The surface that this minibinder covers on its target, a carboxymuconolactone decarboxylase family protein from Sphingomonadaceae, combines a proline-rich loop with hydrophobic helical patches and scattered charged side chains.

Target sequence: MTPEQREQYGRDWFQYTMTTPAPPSDSPYRQAGIANFVFGEMWSRPGLDMRTRRWITLACVGAADTVVPITAHVYAAMKSGDISYDEMMEFVVHFAVYSGWPKASIMEQVIRDQWARIEGEGGVVSLTKPAVPGE

Starting binder: GLIEELEQALLEALRPFDPDFEKVRIEFYPEEDGYTARVYVRMENGLKQTANIFIPRMDADKVDRILAGDSGLTDAEIKNVANMLALDLVV

Folding the sequences together gives this model.
Amino acid sequence: MTPEQREQYGRDWFQYTMTTPAPPSDSPYRQAGIANFVFGEMWSRPGLDMRTRRWITLACVGAADTVVPITAHVYAAMKSGDISYDEMMEFVVHFAVYSGWPKASIMEQVIRDQWARIEGEGGVVSLTKPAVPGE
Amino acid sequence: GLIEELEQALLEALRPFDPDFEKVRIEFYPEEDGYTARVYVRMENGLKQTANIFIPRMDADKVDRILAGDSGLTDAEIKNVANMLALDLVV
């Protein structure tokens, strides 16, 4: 994979994972560290499926109490169709036990708000997994 | 000034991820090898976050120009800094 192919693959995996295009940037640091590595190399690994990676990520961002990544990952999990609204509500119940009710209440609020947004947008959208360049 | 333009550009860069961002504030703190951008985010539903985003020297030239009030900075250049911050915030 050429450097240019690696960058595009990272952006494609960002869009596949987050259901939103990566913000365009000329930052070498952010391109290599976020798009290429986090999305192109880590989310694309075959050892866990997308759904499992989403559950782990949701627990991590929820426990960190970081509203921007919570919002983005909750939206993407449901918008992609990978996790249903009902499954997200079951997640909140379990999450509350290990992270506490205040953080779970935030998670629940975000889930409700993002699902209402997704319904207003016409529902879930299944995206195509990026092809590895040259395959 | 240019900081306020950057703050508005960051709000716009975050909009594809959620239309309900209310306000952002950005403070830059010089470091030996770049900046820390401290970003305060408020949602319309009252939820808030503070993030510290490291900007290494290789990405810091436009930040230098913003802090200096460089009238030659274009809207596209300001948007590019905003997009860099948005990418870090949403990952």

All structures and binding effects here are computed, and only experiments could confirm them. Each step mutates the binder and is compared with the reference, the best design so far, initially the starting binder.

What does Asn45→Glu/Phe54→Leu/Asn80→Leu do? The variant is predicted to bind worse. In a binder loop, position 45 loses its hydrogen bond to target Asp113, which may repel the new carboxylate. Leu80, in the third helix, still touches target Asp26 but no longer hydrogen-bonds to it, while position 54 keeps its backbone bond to target Arg30.

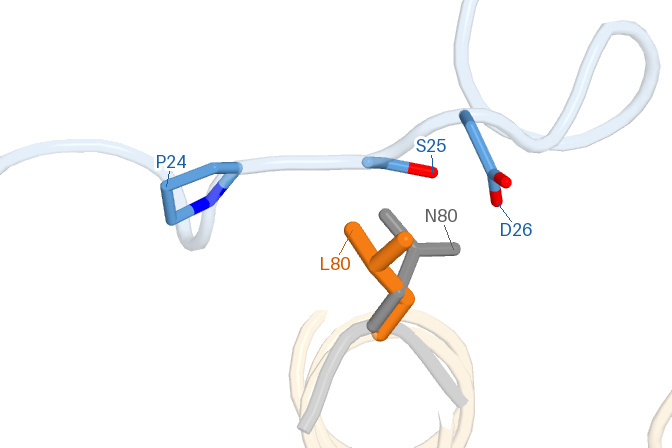
Asn80→Leu is shown with the old side chain gray, the new one orange, and target Pro24, Ser25 and Asp26 blue. Dashes in these pictures mark polar contacts in a single prediction; the discussion ignores those that don't recur across predictions.

How does Phe21→Ala/Asn45→Gln/Asp88→Asn fare? It is a poorer predicted binder. Loop position 21 stops packing against target Val68, and in the third helix, Asp88's salt bridge to target Arg30 becomes a hydrogen bond. Either loss could matter, whereas Gln45 still bonds to target Asp113.

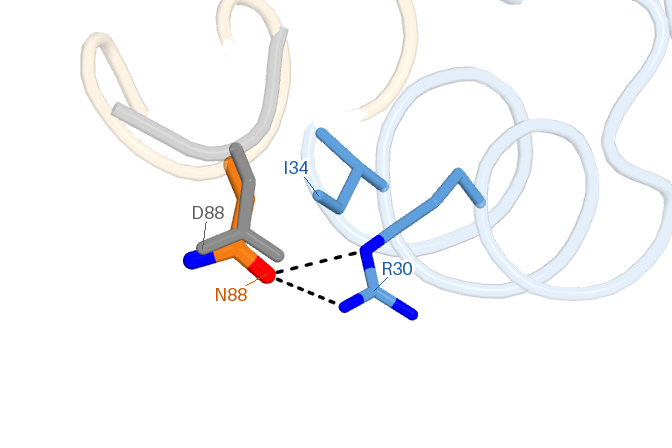
Asp88→Asn appears beside target Arg30 and Ile34.

What about Pro56→Tyr/Asn83→Leu/Leu89→Ile? Predicted binding is far worse, and the binder cannot be placed reliably. In the reference, Pro56 rests on target Tyr29, Asn83 lies against target Pro23 and Pro24 and hydrogen-bonds to the latter's backbone, and Leu89 makes little contact. The first two mutations seem the likelier causes.

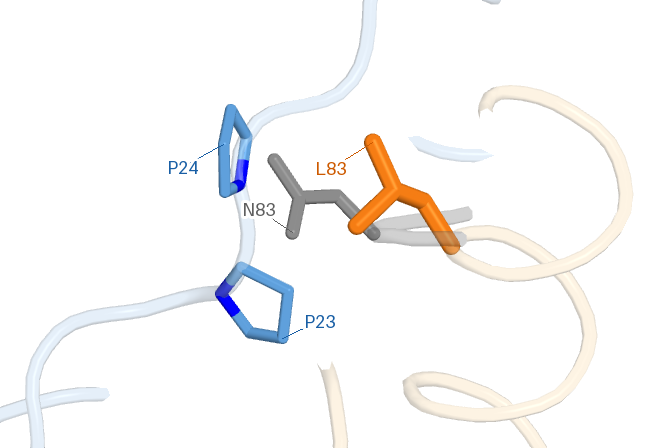
Asn83→Leu is drawn with target Pro23 and Pro24.

Where does Leu14→Ile/Lys62→Tyr/Met84→Arg lead? It gives a much poorer predicted binder. Binder position 14 stays peripheral, position 62 loses its salt bridge to target Asp26, and position 84, in the third helix, loses its packing on target Ser27 and Arg30. Placing one arginine near another may be unfavorable, though this step cannot isolate that effect.

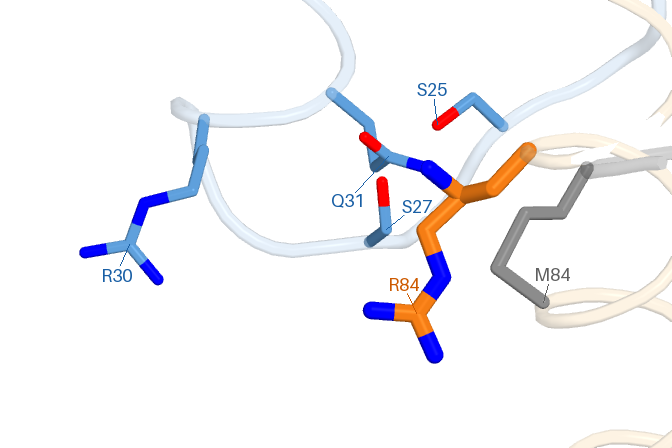
Met84→Arg appears with target Ser25, Ser27, Arg30 and Gln31.

What follows from Phe17→Asp/Phe54→Glu/Asn83→Asp? The design is predicted to bind far worse, with no dependable arrangement of the complex. The reference's Phe17, in the first helix, nestles against target Phe14, Thr20 and Pro23. Carboxylates are costly to strip of water and probably suit neither that patch nor the prolines beside binder position 83.

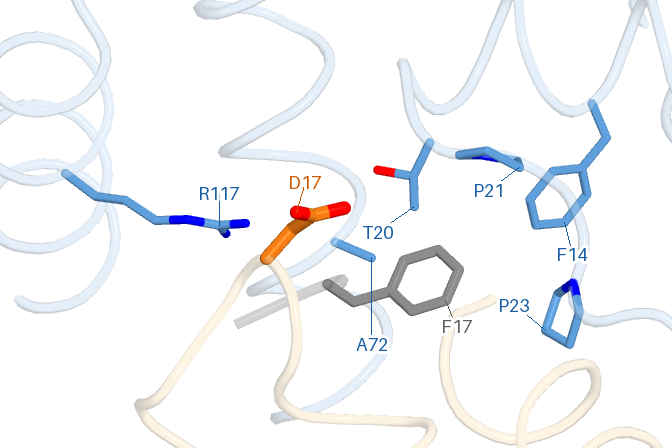
Phe17→Asp, with the variant laid onto the reference's pose, is shown near target Phe14, Thr20, Pro23 and Arg117.

And Pro16→Phe alone? It is predicted to bind worse. This first-helix position trades a backbone hydrogen bond to target Arg117 for packing on target Thr20 and Pro21. Accommodating the bulky ring may disturb the local fit, so added contact need not be a gain.

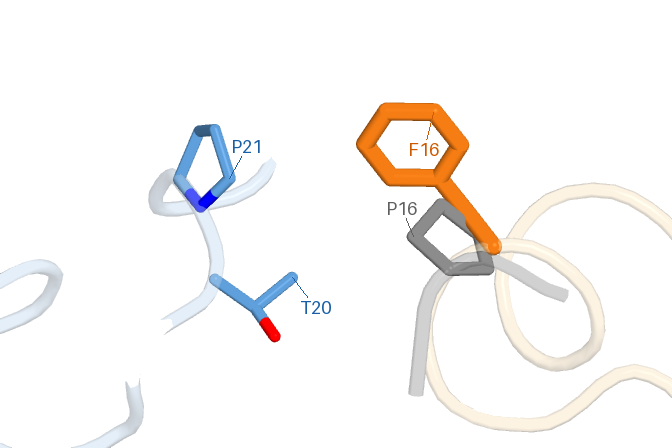
Pro16→Phe is drawn beside target Thr20 and Pro21.

How does Lys48→Leu/Asp59→Glu/Asn83→Gln compare? It is a poorer predicted binder. Glu59, in the second helix, keeps its bond to target Ser27 and also reaches target Pro28 and Tyr29, while position 48 remains marginal. The longer Gln83, however, loses target Pro23 and the hydrogen bond to the Pro24 backbone, which may outweigh those additions.

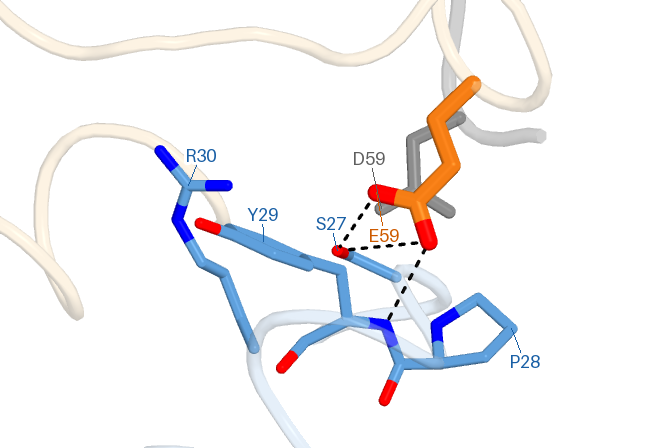
Asp59→Glu appears with target Ser27, Pro28, Tyr29 and Arg30.

What happens with just Phe17→Leu? Predicted binding is far worse, and no trustworthy bound structure emerges. Leucine is hydrophobic too, so the patch around target Phe14, Thr20 and Pro23 seems to need the size or flat shape of the aromatic ring.

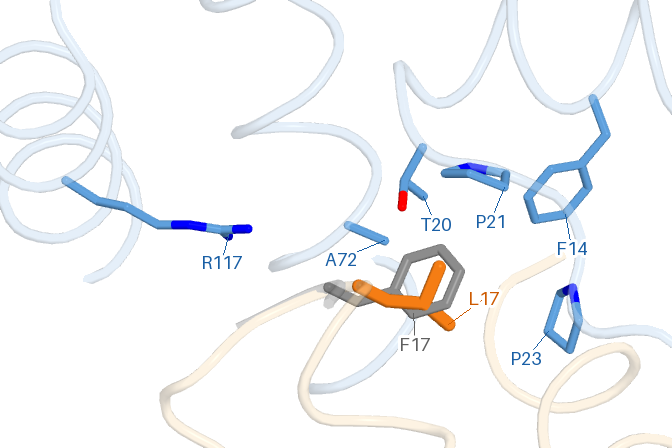
Phe17→Leu is shown among target Phe14, Thr20, Pro23 and Arg117.

What comes of Phe54→Met/Asp59→Asn/Asn83→His? The result is a much poorer predicted binder. Yet all three positions keep their hydrogen bonds, to target Arg30, Ser27 and Pro24 respectively, and only the packing of position 59 on Ser27 disappears. The contacts do not explain so large a drop.

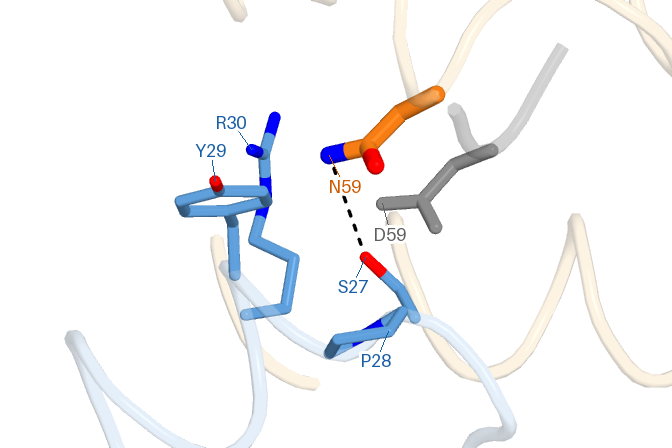
Asp59→Asn is drawn with target Ser27, Pro28, Tyr29 and Arg30.

Which way does Asn45→Leu/Leu47→Ala/Leu87→Phe go? It is predicted to bind far worse. Leu45 touches target Gln109 instead of bonding to Asp113, and Ala47 gives up most of its packing. In the third helix, Phe87 adds target Ala22, Ser25 and Ala35 to leucine's contacts, but binder Val91 leaves target Val38. The larger ring may be nudging that helix out of place.

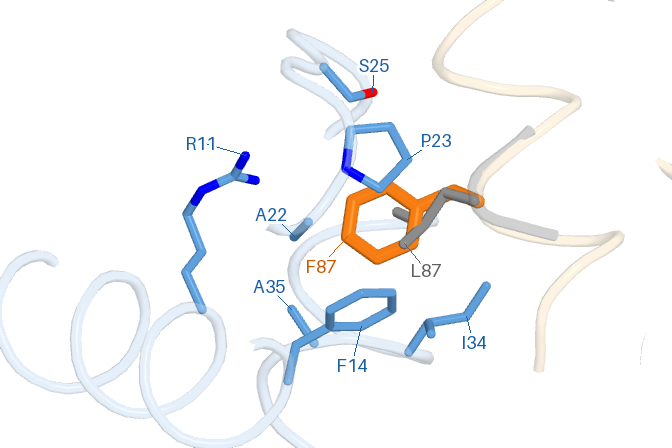
Leu87→Phe appears among target Phe14, Ala22, Pro23, Ser25, Ile34 and Ala35.

What is the effect of Phe21→Asn? The variant is a poorer predicted binder. Packing on target Val68 vanishes, as does the backbone bond from binder Phe17 to target Arg117. Both losses also accompany alanine at position 21, suggesting that the ring covers the valine and steadies neighboring contacts.

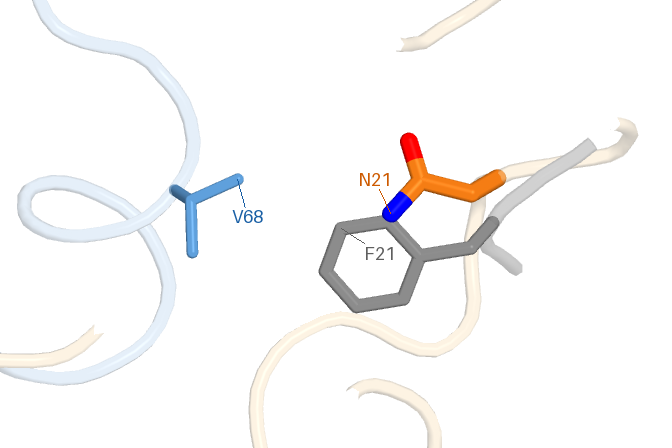
Phe21→Asn is shown next to target Val68.

How about Met84→Ala? It is predicted to bind better and becomes the reference. Alanine still touches target Arg30, though no longer Ser27, and binder Asn80 gains a backbone hydrogen bond to target Ser25. A small side chain may let the helix settle against the target loop, which would also fit the poor showing of the variant carrying Arg84.

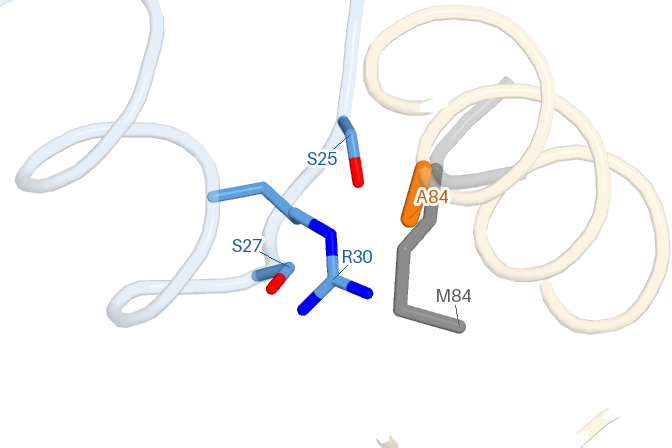
Met84→Ala is drawn with target Ser25, Ser27 and Arg30.

With Ala84 in place, what does Glu5→Gln/Asp18→Ser/Lys48→Ser do? It yields a better predicted binder, and all three mutations are carried forward. In the loop, Asp18 lies against target Thr71 and hydrogen-bonds to Gln114, whereas Ser18 only grazes them. Meanwhile, binder Met43 gains contact with target Thr71, and binder Val90 with target Ala72. Positions 5 and 48 make little or no contact either way. The smaller Ser18 may permit closer packing, but the credit belongs to the set.

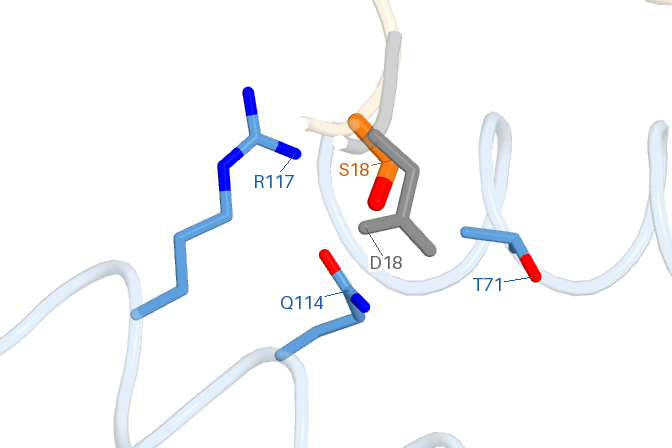
Asp18→Ser appears beside target Thr71, Gln114 and Arg117.

What does Val91→Thr bring? Predicted binding stays about the same. The binder's last residue still sits against target Ile34, Val38 and Phe39 and keeps its backbone bond to target His73, probably because threonine shares valine's branched shape. The reference keeps valine.

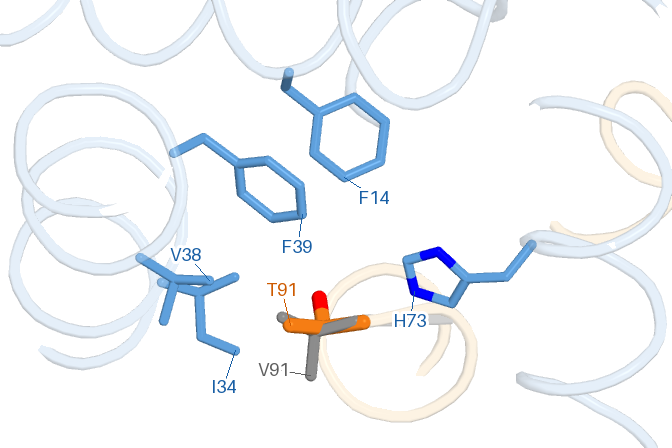
Val91→Thr is shown with target Ile34, Val38, Phe39 and His73.

How does Pro16→Leu/Tyr29→Phe/Asn80→Asp turn out? It is a comparable predicted binder and is not adopted. Leu16 loses the backbone bond to target Arg117, and the binder's position 29 makes no lasting contact. Asp80 bonds to the backbone of target Asp26 but brings like charges together, and binder Lys62 loses its salt bridge there. With some new packing, including Asp80 on target Ser25, gains and losses may cancel.

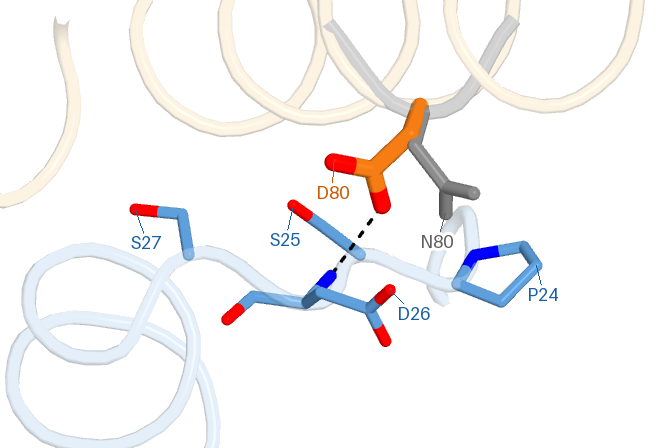
Asn80→Asp is drawn with target Pro24, Ser25, Asp26 and Ser27.

And Ser48→Asn? It is predicted to bind about as well, so serine stays. Either residue at this third-strand position merely brushes target Val67, which probably leaves little to gain or lose.

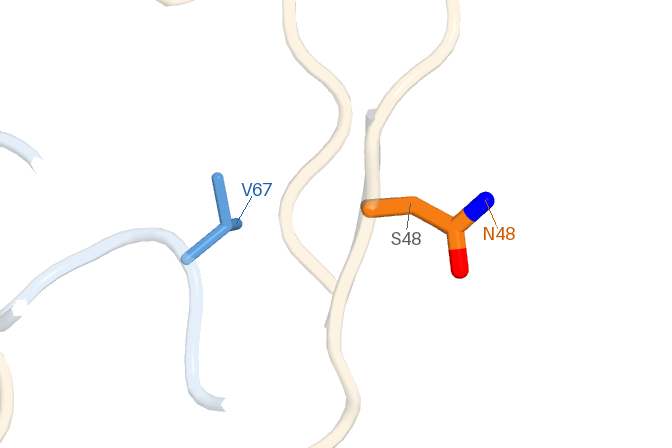
Ser48→Asn appears near target Val67.

What does Leu47→Ala do by itself? Predicted binding is essentially unchanged, and the reference stands. This third-strand residue keeps target Val67 but loses Ile106, and binder Asn45 loses its bond to target Asp113. Those contacts look dispensable here, hinting that the earlier drop involving Ala47 owes more to Leu45 or Phe87, although the reference has since changed.

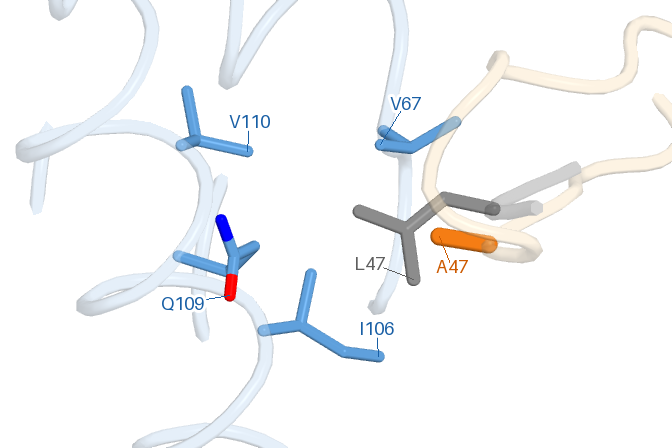
Leu47→Ala is shown with target Val67, Ile106, Gln109 and Val110.

The best design overall carries Glu5→Gln/Asp18→Ser/Lys48→Ser/Met84→Ala. It is predicted to bind far better than the starting binder, with a confidently modelled interface.

Final binder: GLIEQLEQALLEALRPFSPDFEKVRIEFYPEEDGYTARVYVRMENGLSQTANIFIPRMDADKVDRILAGDSGLTDAEIKNVANALALDLVV

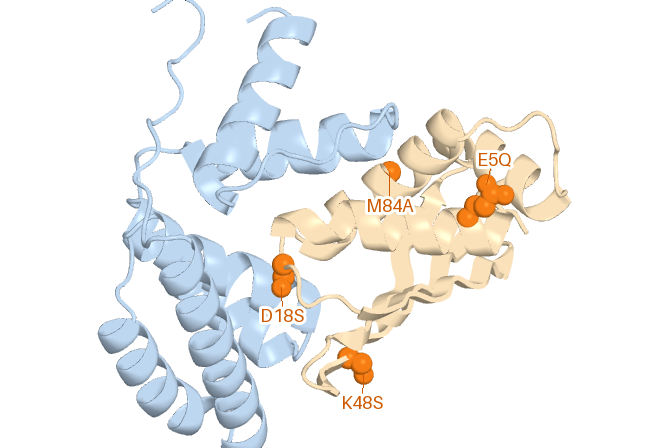
The final complex shows the target in pale blue and the binder in pale orange, with side chains that differ from the start as orange spheres.

What, then, does this target want? The predictions favor aromatic rings at binder position 17, against target Phe14, Thr20 and Pro23, and at position 21, against target Val68. Along the binder's third helix, they favor a small residue at 84 and, on the less direct evidence of combined mutations, Asn83 bonding to the target's Pro24 backbone, Leu87 against target Phe14 and Ile34, and Asp88 paired with target Arg30. A compact branched residue suits position 91, and Ser18 is favored together with Gln5 and Ser48. Binder Gln49 bonds to the backbone of target Val67 and Val68, though its importance is untested. The predictions argue against removing either aromatic ring, putting phenylalanine at position 16, or crowding position 84 with a long side chain.